The target is a PIN domain-containing protein from Euryarchaeota: METDRLRSNRIAVIFDTNFILSCLKFGISFEDLDLVIEKRFEIFIPSNVIYELKNLDLNNEDSILRNIALKLIDKYKILRLKGNVDTSILSFAEKKRCIVCTNDKKLRHALRKKSIPVIFIRNRKYLELDGIIL

The starting binder is a nanobody: QVQLQESGGGLVQAGGSLRLSCAASGTTSSLGNSGWYRQAPGKEREFVATIFRDGFELYADSVKGRFTISRDNAKNTVYLQMNSLKPEDTAVYYCAVYDSDSDSRFYWGQGTQVTVSS

Modelled complex:
């Protein structure tokens, strides 16, 4: 077990709903974050993202992906956020040092206007960092 | 546009082993998640295992430690090694692959029967 002192400078990484589903669709595991984040980090899943995943009205094939996604994210810590997913993530990221993973261009643009680093999927194959991790 | 052929099913005694194969043909250039699902009579199809494009493996709790998923990219083939088989593993096993470039959908095989006798 690694000690808390070894993780004292870990950067929070926050996932939104579309990022999780897209990673499943393209076969990109969250292990690939190590390829684009040079600092130590910890993944947090917003509680309202989990709620959104569970309540999406999806076709049969996307429901299969959603169920796999729910199993995959079960091991990560929960970040309690309420209300609209995009708004709550943006508000949190304005106050706390973090990286946001999203494929939503609108959310990415809003985050980058506030100098918040964003990770997204490029070419349906790999993760890319937009911005600087400070 | 992607065709899948499962093989390797059969009848085996409890405690035994089987290896399932799923060969993909057609347009295979952007296959992402590849995995195995199973369906017992009168039950819903359930997730068994998947392997991500980057090699990450995910398993259902009921098979973890007994089943191993693997992939040979040169042959476009996904395998499921099933050890320590139990009667409750009896089901039709389906291969499924996700094609992110085509219609962004899963393609499914026809299934292969696995029967584990007590």

The site includes a helix-and-loop stretch from target Leu24 to Asp32, met mostly by the binder's CDR2, and a helix from Glu61 to Leu72, covered by framework, CDR2 and CDR3 residues. Numbering is sequential along each chain, with no antibody scheme. All structures and changes in binding here are computed rather than measured.

## Variant 1: position 98

The first mutation is tyrosine 98 to aspartate, in CDR3, where the ring rests against target Lys25 and Leu65. The prediction is a large drop in binding from the starting design, which remains the current lead. No reliable pose emerges, so I can only infer that a short, charged group is a poor substitute for a ring beside leucine.

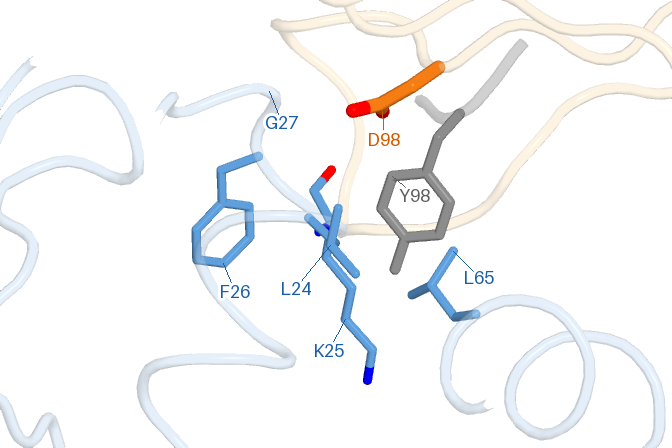
Tyrosine 98 to aspartate, with the old side chain gray, the new one orange and target residues, including Lys25 and Leu65, blue. Each close-up shows one of several predicted models, with close polar atoms joined by dashes; a bond that most other predictions lack is treated as absent in the text.

## Variant 2: positions 98 and 100

Tyrosine 98 to asparagine comes with serine 100 to alanine. The tyrosine touches target Lys25 and Leu65; the serine touches Phe26 and hydrogen-bonds through its backbone to Arg124. The computed outcome is a loss of engagement.

Asn98 bonds to the target's Lys25 backbone but leaves Leu65, while Ala100 keeps only Phe26. Binder Phe52 also loses target Leu72. Reduced packing may be responsible, though the mutations can't be judged separately.

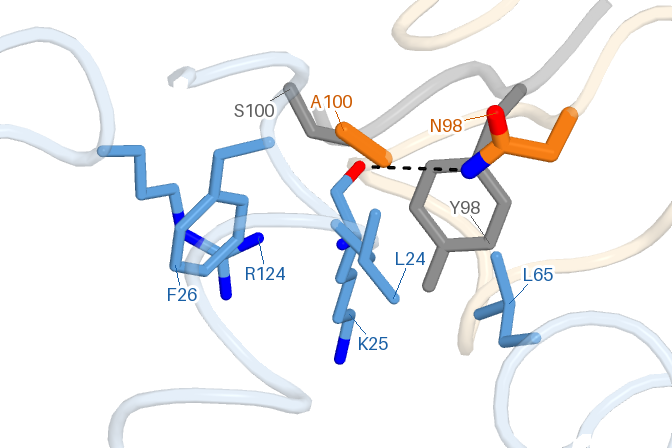
Tyrosine 98 to asparagine and serine 100 to alanine, near target Lys25, Phe26, Leu65 and Arg124.

## Variant 3: position 58

Leucine 58 to lysine changes a CDR2 residue that leans on target Leu72. Binding-wise, this variant is predicted to be badly impaired. It can't be placed on the target with confidence; presumably a charge is unwelcome at a hydrophobic contact.

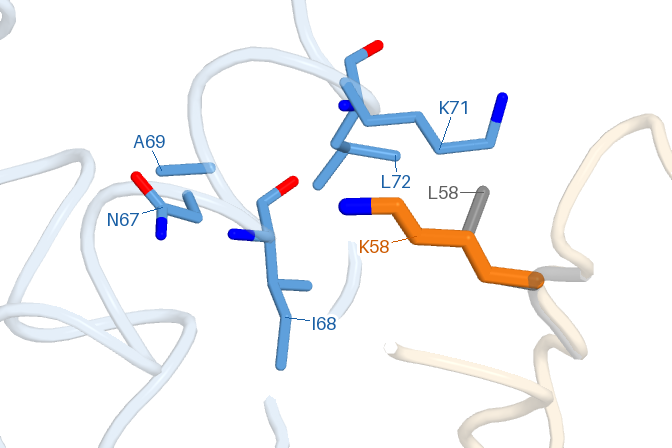
Leucine 58 to lysine, overlaid on the earlier pose, beside target Ile68, Lys71 and Leu72.

## Variant 4: position 54

Next is aspartate 54 to serine, in CDR2. The aspartate hydrogen-bonds to both the side chain and backbone of target Ser29, while sitting against the like-charged Asp32. With serine, the binder likely ranks far below the current lead.

Ser54 only grazes target Gly27 and Ser29. Binder Arg53 loses its backbone bond to target Gly27, and binder Phe52 loses target Leu72. Aspartate's hydrogen bonds apparently outweigh any repulsion.

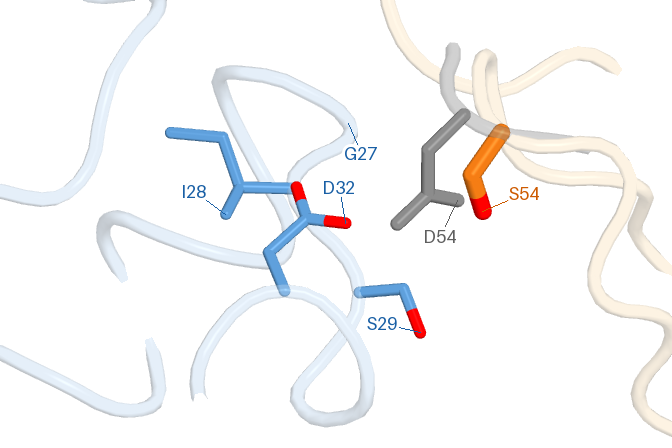
Aspartate 54 to serine, with target Gly27, Ser29 and Asp32.

## Variant 5: position 53

Arginine 53 to isoleucine replaces a CDR2 residue that hydrogen-bonds to the target backbone at Phe26 and Gly27. It probably leaves the nanobody binding much less tightly. There is no trustworthy pose to inspect, but isoleucine's branched, nonpolar side chain may unsettle this pairing of loops.

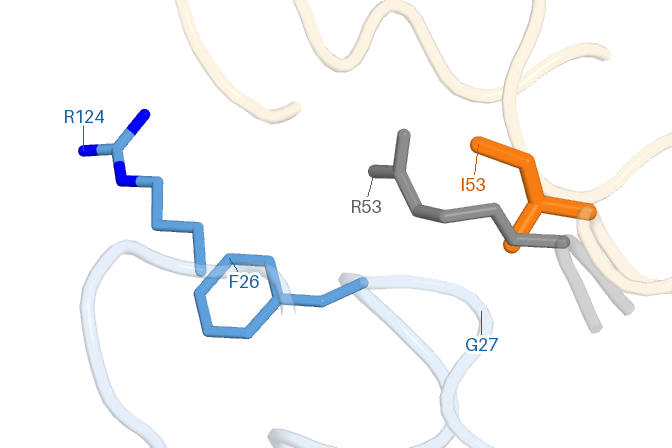
Arginine 53 to isoleucine, with target Phe26, Gly27 and Arg124.

## Variant 6: position 56

Phenylalanine 56 to leucine alters a CDR2 ring lying against target Ser29, Glu31 and Leu72. The mutation is expected to strongly disfavor complex formation. Leu56 merely brushes Ser29, and binder Phe52 comes off target Gly27. Hydrophobicity alone seems insufficient without the ring's reach and flat face.

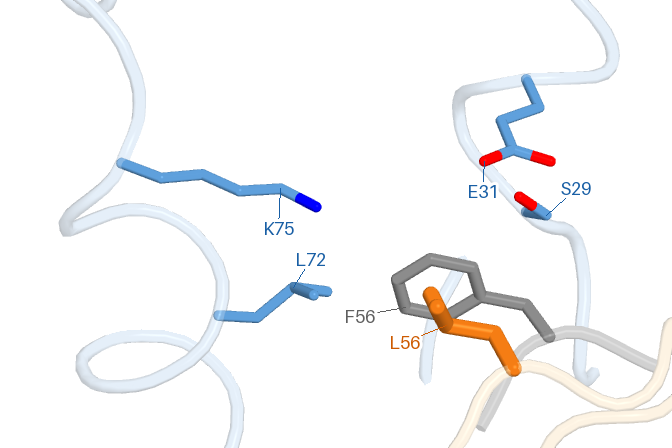
Phenylalanine 56 to leucine, with target Ser29, Glu31 and Leu72.

## Variant 7: position 56 again

Phenylalanine 56 to lysine puts a positive charge where that ring meets target Glu31. The predicted call is much weaker binding.

Lys56 does form a salt bridge with Glu31, but gives up target Ser29 and Leu72. Binder Phe52 loses target Ile28 and Leu72, and binder Asp54 loses its bond to the Ser29 backbone. A charge pair probably can't repay that much disruption.

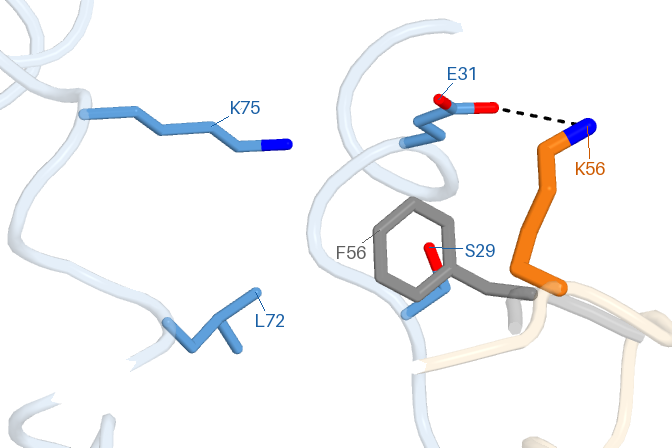
Phenylalanine 56 to lysine, with target Ser29, Glu31 and Leu72.

## Variant 8: positions 33 and 100

This variant pairs asparagine 33 to aspartate, in CDR1, with serine 100 to asparagine. Asn33 bonds to the backbone of target Leu24, while Ser100 meets target Phe26 and Arg124. The modelled outcome is a large loss of engagement. No dependable pose explains it. Aspartate can't donate a hydrogen bond as asparagine can, but either mutation could be responsible.

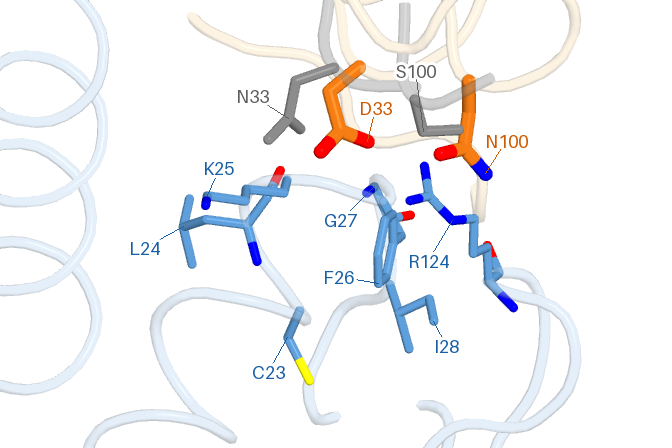
Asparagine 33 to aspartate and serine 100 to asparagine, overlaid on the earlier pose, near target Leu24, Phe26 and Arg124.

## Variant 9: position 54 again

Aspartate 54 to threonine revisits the hydrogen-bond partner of target Ser29. Predicted binding is severely impaired. Thr54 makes only glancing contact with target Gly27, Ser29 and Asp32. As with serine, a short hydroxyl side chain seems unable to stand in for the carboxylate.

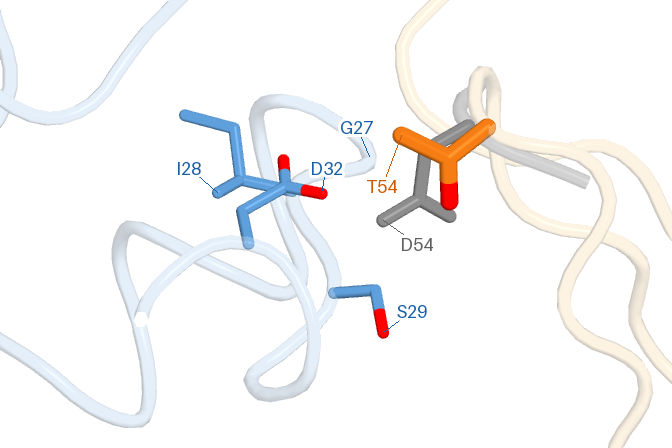
Aspartate 54 to threonine, with target Gly27, Ser29 and Asp32.

## Variant 10: positions 33 and 56

Here asparagine 33 to leucine accompanies phenylalanine 56 to tyrosine. The asparagine bonds to the target's Leu24 backbone, and the ring covers Ser29, Glu31 and Leu72. With both mutations, the binder likely ranks above the current lead, so both carry forward.

Tyr56 keeps the ring contacts and adds a hydrogen bond to target Lys75. Leu33 trades the backbone bond for faint contact with target Leu24, Gly27, Leu65 and Ile68. The gain could come from the hydroxyl, from leucine suiting its nonpolar surroundings, or both.

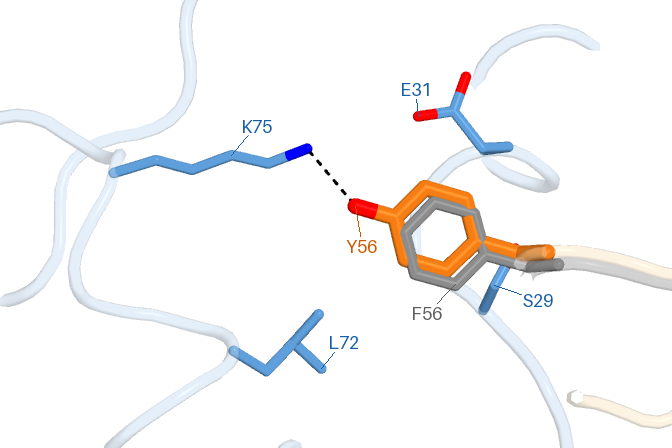
Phenylalanine 56 to tyrosine, with target Ser29, Glu31, Leu72 and Lys75.

## Variant 11: position 33

Leucine 33 to tryptophan enlarges the side chain that now skims target Leu24, Gly27, Leu65 and Ile68. This likely disfavors complex formation.

Trp33 bonds to the Leu24 backbone and presses against Leu65 and Ile68. However, binder Tyr37 and Phe47 both lose target Ile68, binder Phe52 loses target Gly27, and binder Asp54 nears the like-charged target Glu31. My reading is that the bulky indole gains contacts at its neighbors' expense.

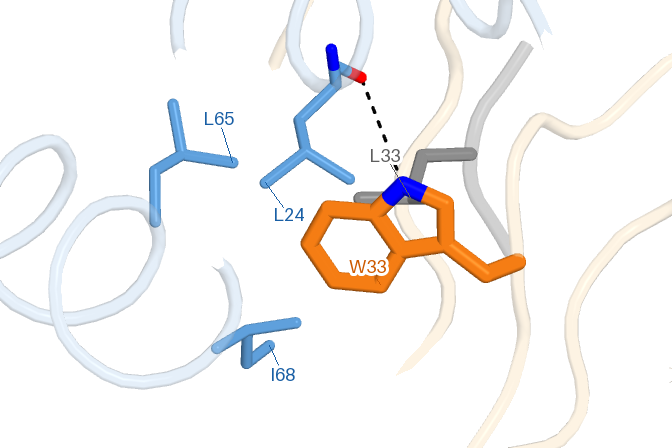
Leucine 33 to tryptophan, with target Leu24, Leu65 and Ile68.

## Variant 12: position 58 again

Leucine 58 to valine shortens a side chain that touches target Lys71 and Leu72 in the current lead. The prediction is sharply reduced binding. Val58 scarcely reaches Leu72, suggesting that this position needs length as well as hydrophobicity.

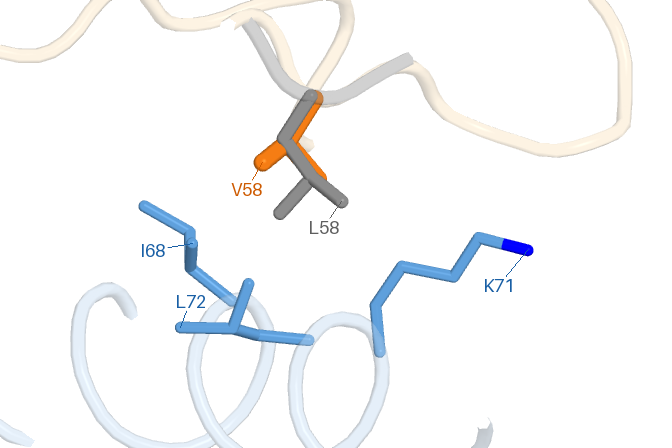
Leucine 58 to valine, with target Ile68, Lys71 and Leu72.

## Variant 13: a ring at position 58

Leucine 58 to phenylalanine brings a larger group to the same contact with target Lys71 and Leu72. The computed outcome is improved engagement, making this the current lead.

Phe58 holds both contacts and extends to target Ile68. A salt bridge between binder Asp61 and target Lys71 disappears, but broader packing along the helix apparently more than compensates.

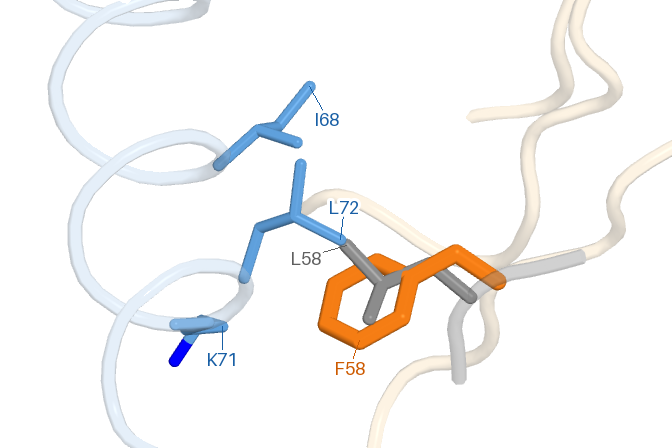
Leucine 58 to phenylalanine, with target Ile68, Lys71 and Leu72.

## Variant 14: position 98 again

Tyrosine 98 to glutamate replaces the ring spanning target Lys25 and Leu65. In terms of predicted binding, this variant is heavily impaired. Glu98 touches Lys25 without forming a salt bridge, and both it and binder Phe106 lose target Leu65. Together with the aspartate and asparagine variants, this suggests that the ring's packing is what matters.

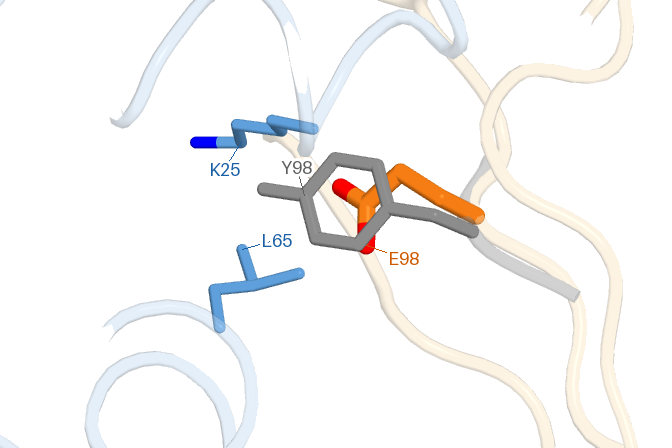
Tyrosine 98 to glutamate, with target Lys25 and Leu65.

## Variant 15: position 32

Glycine 32 to alanine adds a methyl group in CDR1, where glycine hardly contacts target Lys25, Phe26 and Gly27. The nanobody is predicted to bind more tightly, and the mutation is kept.

Ala32 settles against target Phe26. Binder Asp54 gains contact with target Ile28 and bonds to the Gly27 and Ser29 backbones, although binder Tyr37 loses target Ile68. The methyl may fill a small gap and steady the adjacent loops.

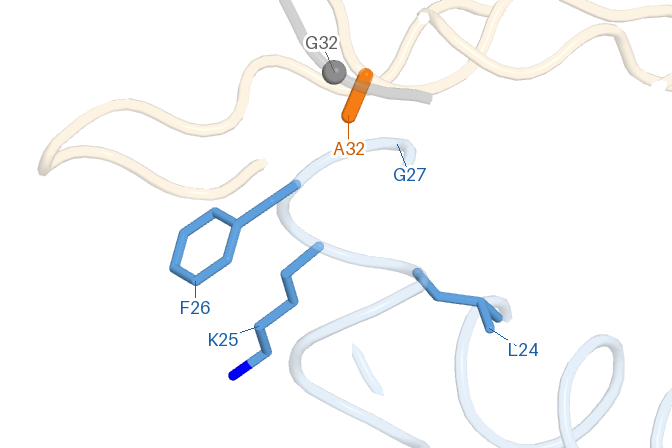
Glycine 32 to alanine, with target Lys25, Phe26 and Gly27.

## What this target wants

The best design overall is: QVQLQESGGGLVQAGGSLRLSCAASGTTSSLALSGWYRQAPGKEREFVATIFRDGYEFYADSVKGRFTISRDNAKNTVYLQMNSLKPEDTAVYYCAVYDSDSDSRFYWGQGTQVTVSS

It carries glycine 32 to alanine, asparagine 33 to leucine, phenylalanine 56 to tyrosine and leucine 58 to phenylalanine. Its predicted binding is far better than the starting design's, and its interface is confidently modelled.

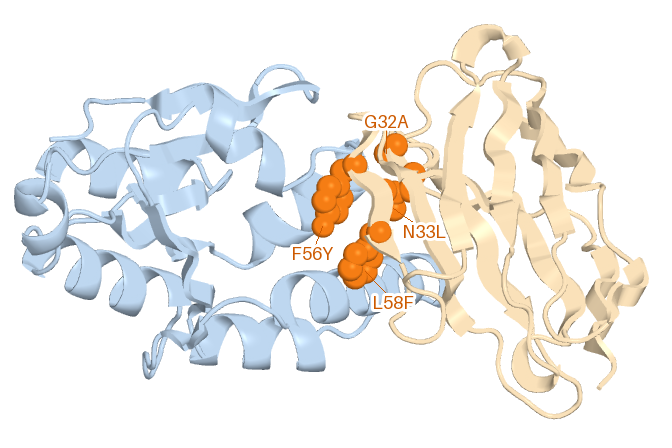
The final complex, with the target pale blue, the binder pale orange and the mutated side chains as orange spheres.

The predictions favor a largely aromatic binder surface: Tyr56 against target Ser29 and Glu31, Phe58 across target Ile68, Lys71 and Leu72, and Tyr98 on target Lys25 and Leu65. Tyr56's bond to target Lys75 is absent from the final model, so its ring is better supported than its hydroxyl. Binder Tyr37, Phe47, Phe52 and Phe106 also contribute packing, though no variant tests them.

Along the target's Phe26 to Ser29 stretch, the models favor keeping the hydrogen bonds of binder Arg53 and Asp54, with a small Ala32 alongside and Ser100 left in place. At binder position 33, they prefer leucine to tryptophan.

They argue against acids at binder position 98, lysine or smaller aliphatic residues at 56 and 58, isoleucine at 53, and serine or threonine at 54. On this site, a new salt bridge or hydrogen bond is unlikely to help if it costs the surrounding packing.